How can a small helical protein grip a surface where charged loops lie beside aromatic and aliphatic side chains? Charges need partners to replace the water they lose, while nonpolar groups need a close fit. That is the problem posed by this site on an SSCRP protein from Sordariomycetidae.

Target sequence: MQTFSLIALASLLASFAAASPAPSPAPDADVPRIVKRGEGVHLVNCGSSYSAVVYCENDGNCNFFPGAGNQCIPGNGGLFAWEGGSKSCKFPGTGTTFTWNIVGNAQSQANFANVGSGNNGFHGFQIFKDDKHVMYTDGNGNQCRSIYYCLP

Starting minibinder: MSLMERAERVPSPEYRRAFLEFLEEYREEIEEAARLILEQLGGEPEPGTPEYREFEERLERFIRRYFAAWLFFNGLTHLNKYAEELFDQ

Computed backbone of the complex, before any changes:
Amino acid sequence: MQTFSLIALASLLASFAAASPAPSPAPDADVPRIVKRGEGVHLVNCGSSYSAVVYCENDGNCNFFPGAGNQCIPGNGGLFAWEGGSKSCKFPGTGTTFTWNIVGNAQSQANFANVGSGNNGFHGFQIFKDDKHVMYTDGNGNQCRSIYYCLP
Amino acid sequence: MSLMERAERVPSPEYRRAFLEFLEEYREEIEEAARLILEQLGGEPEPGTPEYREFEERLERFIRRYFAAWLFFNGLTHLNKYAEELFDQ
């Protein structure tokens, strides 16, 4: 496993901050977009038991069993076929509907390939094949693995 | 070897420039992700502990995912072939 030192991270990030005194050309100065670029949605399979759409305000904070408002169980429960046409899940707490369309052959593509798109009624998302790492263990001991990740 | 040192060894100047541009553009998001991961781990772990390794794994996974997406948004997906040389060392 490759390591990334906290000291090296801090140096890298501080260096970028110190090196941006030039207020020149923010091409996005004329694009007043308030987009939360750390936001993520994961399409997860939990053991052989069920699938879930998981919302994370920041993708770095997405490695715990989500509360009910950040989880949506698609279909009738059980494992869900993510691929092949437009599909959706309505989050029970917020009423927000996440809709996605993932190509039928997505699982035969390389990890991290773009395999589809989605939206939550507010933002568009691009969808990428994930590496099936365990994100969290649910309350019943099911390991929940990330099958796809969706970024705005 | 640090992620930056590994990046310097990738044999594509275009990939190396893209990665540096991504890091600069997504600096705030990467810092926030790191802060949130450290918060979940109960603070900054000591090097050599399992918690420190978990921090590194989570942060590199975040970076790898976002860089792949950044390459897509910038029309540079042909560069994804170099990702293993950076992330899977």

All structures and outcomes here come from computation, with nothing measured at the bench. Each round makes substitutions in the template, the best binder so far, and is judged against it.

## Round 1

What does E24Y/L36H/E44L/R65Q do to the starting design? It is predicted to weaken binding greatly, and the template stays.

In helix 3, the binder's R65 forms salt bridges with target D59 and D130, which neutral glutamine cannot reproduce. That is a plausible cause, but binder E24, L36 and E44 also touch the target, and the variant cannot be placed reliably enough to tell what is lost.

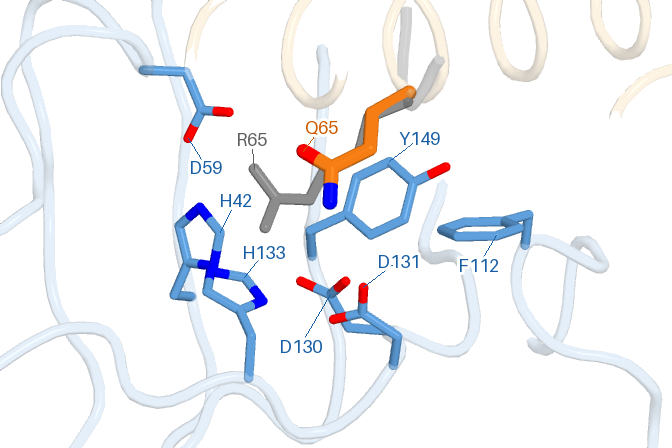
R65Q laid onto the earlier pose, with the old side chain gray, the new one orange and target residues, including D59, D130 and Y149, blue. Dashes in these pictures mark polar contacts in a single prediction; some don't hold up in repeat predictions, and the text doesn't count them.

## Round 2

Does M4Y, in helix 1, make a difference? Predicted binding is about the same, so methionine stays. It rests against target L12, whereas tyrosine finds no lasting partner in a shifted pose, suggesting that this contact is dispensable.

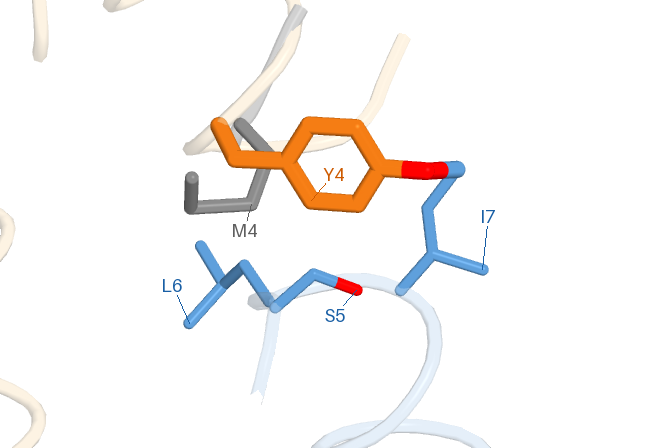
M4Y near target S5, L6 and I7, with the old binder laid onto the new pose.

## Round 3

How does E29H/L36Q/E57I/F62M fare? It is predicted to strengthen binding and becomes the template.

In binder helix 2, position 29 gives up its salt bridge to target R37, while Q36 lies against target N61, a polar neighbor that may suit an amide better than leucine. In helix 3, neither I57 nor M62 makes steady contact. The pose shifts, and binder Y66 gains a hydrogen bond to target D59. No single substitution can take the credit.

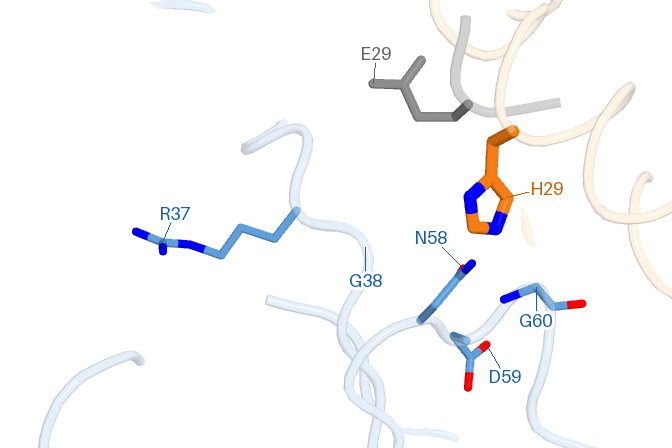
E29H beside target R37, G38, N58, D59 and G60.

## Round 4

What about M1K, at the binder's amino terminus? Modelled binding is essentially unchanged, and the template stands. Although the pose moves, neither side chain settles on the target, so the added charge has no evident partner.

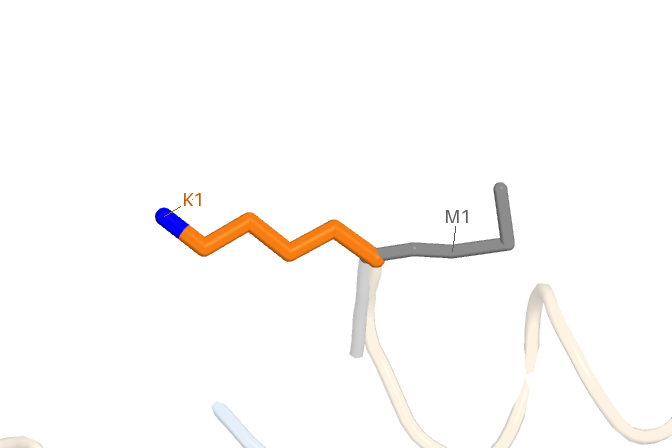
M1K with the old binder laid onto the new pose and no target residue close enough to draw.

## Round 5

What happens when H29E/M62F/F72Y restores two original residues and adds a hydroxyl in helix 3? The combination is predicted to weaken binding and is dropped.

Binder E29 regains its salt bridge to target R37, F62 meets target G60, and Y72 adds a hydrogen bond to target Q126. However, binder Y66 loses its hydrogen bond to target D59. Attractive local gains may be outweighed by changes elsewhere.

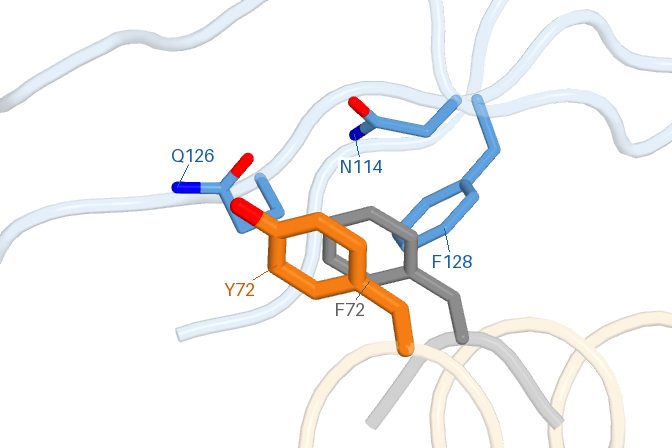
F72Y against target N114, Q126 and F128.

## Round 6

Is there room for A69I in helix 3? Apparently not: it is predicted to weaken binding sharply, and alanine stays. The alanine methyl sits against F128 on a target strand. Bulkier, branched isoleucine probably holds the helix away, although the variant yields no reliable pose to confirm this.

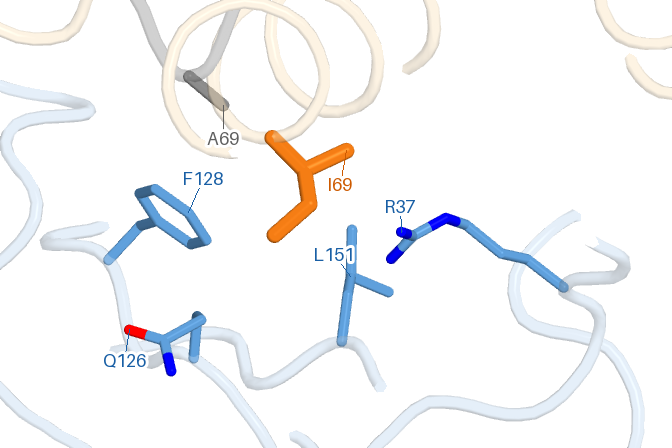
A69I near target R37, Q126, F128 and L151.

## Round 7

What does a hydroxyl add in F55Y? Predicted binding holds level, so the substitution is not kept. In the template, this helix 3 phenylalanine has no steady partner, while tyrosine hydrogen-bonds to the backbone of target A10. The new bond may only repay the cost of leaving water.

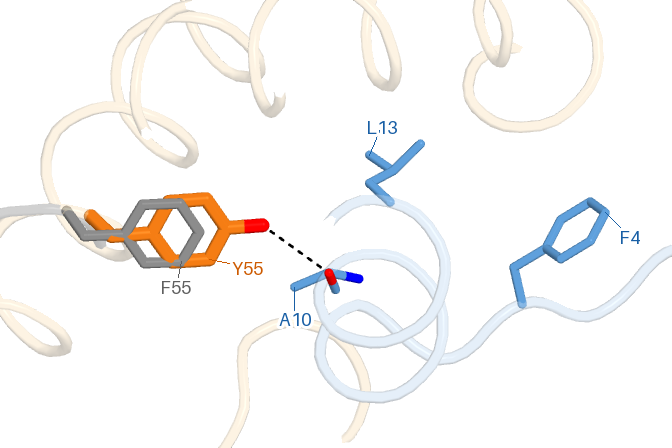
F55Y near target F4, A10 and L13.

## Round 8

Can one hydrophobic residue replace another in F72L? The exchange is predicted to weaken binding greatly and is discarded. Binder F72 lies across target N114, Q126 and F128, and with leucine no dependable pose emerges. This patch seems to favor a broad, flat ring.

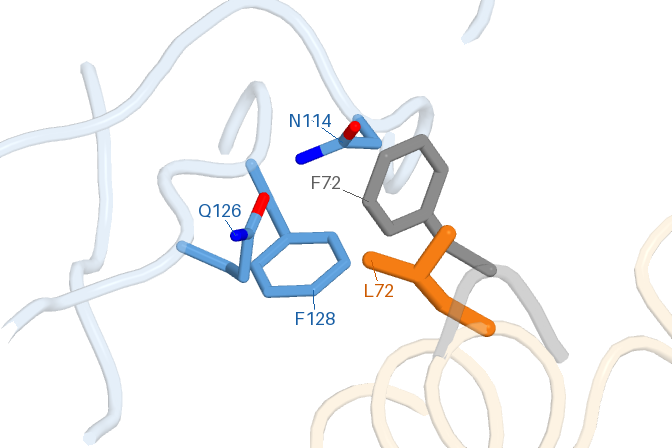
F72L beside target N114, Q126 and F128.

## Round 9

Does that leucine behave differently within L20M/H29Q/R65Y/F72L? This set too is predicted to weaken binding greatly, leaving the template in place.

Binder Y65 hydrogen-bonds to target D130, Q29 reaches target V35, and L72 keeps the ring's neighbors. Yet binder A69 leaves target F128, and binder Y66 loses its bond to target D59 and its contact with target L151. Since F72L alone is so costly, the other substitutions are hard to judge.

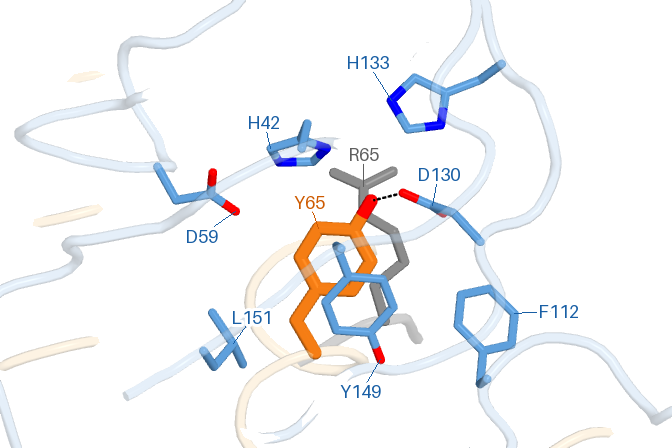
R65Y among target H42, F112, D130 and Y149.

## Round 10

How does helix 2 respond to E24Q/Y26R/Q36I? Binding is predicted to weaken, and none is retained. Binder positions 24 and 26 lack steady contacts before and after, and I36 touches target N61 as glutamine does. The pose shifts, but the contacts do not explain the loss.

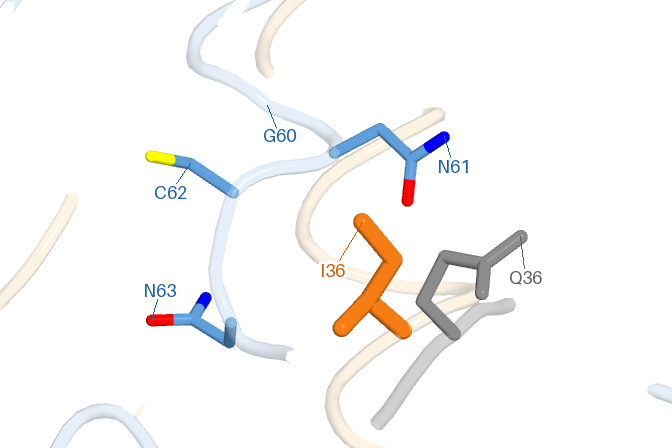
Q36I beside target G60, N61, C62 and N63.

## Round 11

What follows from the smaller side chains of Y26V/H29S/Y52L/F72T? They are predicted to weaken binding and are set aside.

Binder V26 and S29 only graze the target, and L52 has no stable contact. Binder T72 still meets target N114 and F128 but no longer Q126. Losing the ring may matter, though the decline is milder than with F72L, so size alone is an unlikely explanation.

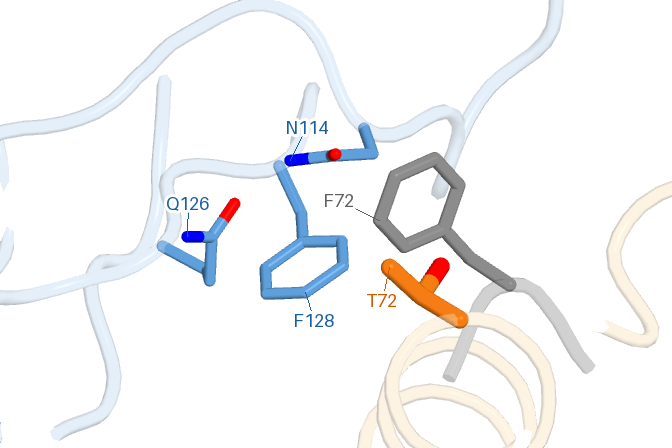
F72T with target N114, Q126 and F128.

## Round 12

Does helix 3 accept a nonpolar residue in N74I? The prediction is for much weaker binding, so asparagine remains. Binder N74 has no steady target contact, and the variant has no trustworthy pose. Contacts offer no explanation, though an effect on the binder's own structure is possible.

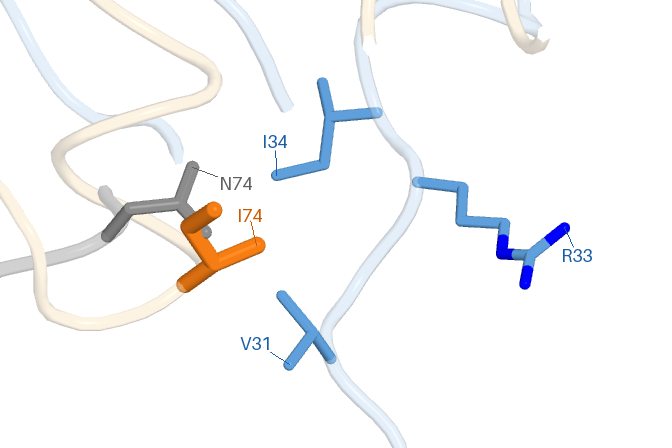
N74I near target V31, R33 and I34.

## Round 13

And W70I, one helical turn away? It is predicted to weaken binding severely, and tryptophan stays. Binder W70 has no persistent target partner, while isoleucine merely brushes target R33 in a shifted pose. The large ring may support the binder's shape, which interface contacts would not reveal.

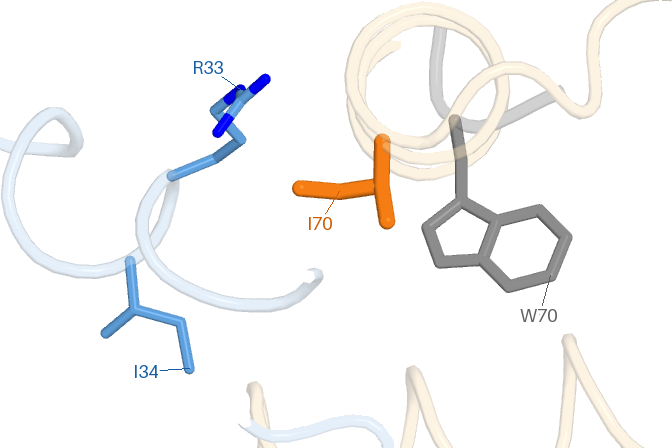
W70I near target R33 and I34.

## Round 14

Where does H29E/Y66H/F72Y lead? It is predicted to strengthen binding greatly, giving a new template.

Binder E29 recovers its salt bridge to target R37, and binder E25 gains a backbone hydrogen bond with the same arginine. The smaller ring of binder H66 preserves the hydrogen bond to target D59 and the packing on target L151. Binder Y72 covers the same patch as phenylalanine, and binder Q36 now hydrogen-bonds to target N61.

Round 5 shares H29E/F72Y but loses the bond to target D59. Histidine may let the binder satisfy both target charges at once, although the two variants also differ at binder position 62, so Y66H is not isolated.

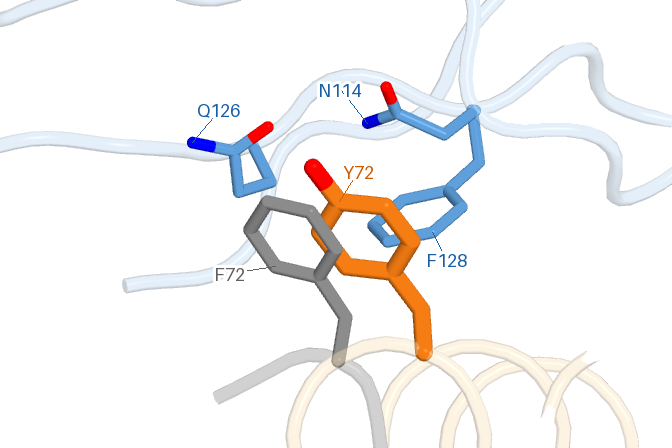
F72Y alongside target N114, Q126 and F128.

## Round 15

What comes of trading a ring for a charge in F73K? It is predicted to strengthen binding and is carried forward. Phenylalanine leans on target Q126, whereas lysine reaches from helix 3 to hydrogen-bond with the backbone of target P152. A flexible, positive side chain plausibly suits this end of the target chain. Binder Y26 also settles against target R37.

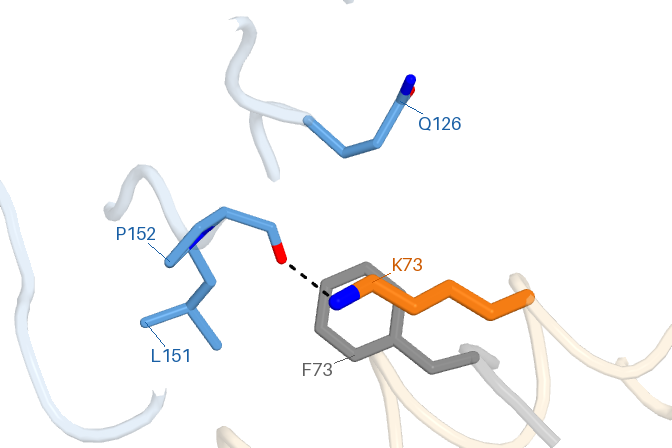
F73K near target Q126, L151 and P152.

## What the target wants

The best design comes from round 15. It carries L36Q/E57I/F62M/Y66H/F72Y/F73K and is predicted to bind much more strongly than the start.

Final sequence: MSLMERAERVPSPEYRRAFLEFLEEYREEIEEAARQILEQLGGEPEPGTPEYREFEIRLERMIRRHFAAWLYKNGLTHLNKYAEELFDQ

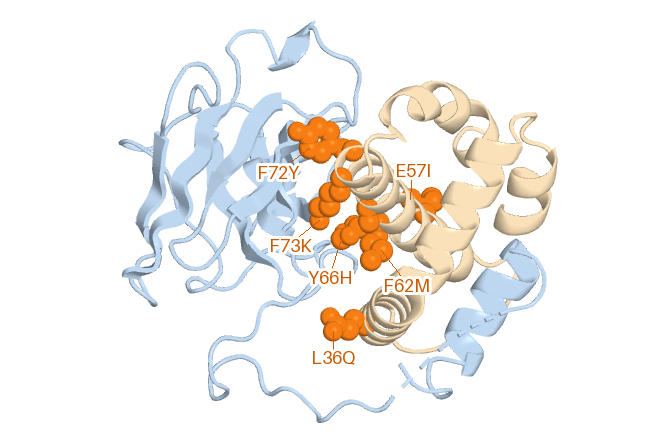
The final complex, with the target pale blue, the binder pale orange and side chains that differ from the start as orange spheres.

The predictions favor a binder whose helix 3 fits closely against target F128, with small alanine at 69 and an aromatic ring at 72, followed by lysine at 73 to reach target P152. Around this patch they favor complementary polar groups: binder E25 and E29 for target R37, binder R65 and H66 for target D59, and binder Q36 for target N61. These pairings rest on modelled contacts and combined substitutions, so their individual worth is less certain.

The predictions argue against bulk at binder position 69, leucine at 72, isoleucine in place of W70 or N74 despite their lack of steady target contacts, and, more tentatively, removing the charge at 65.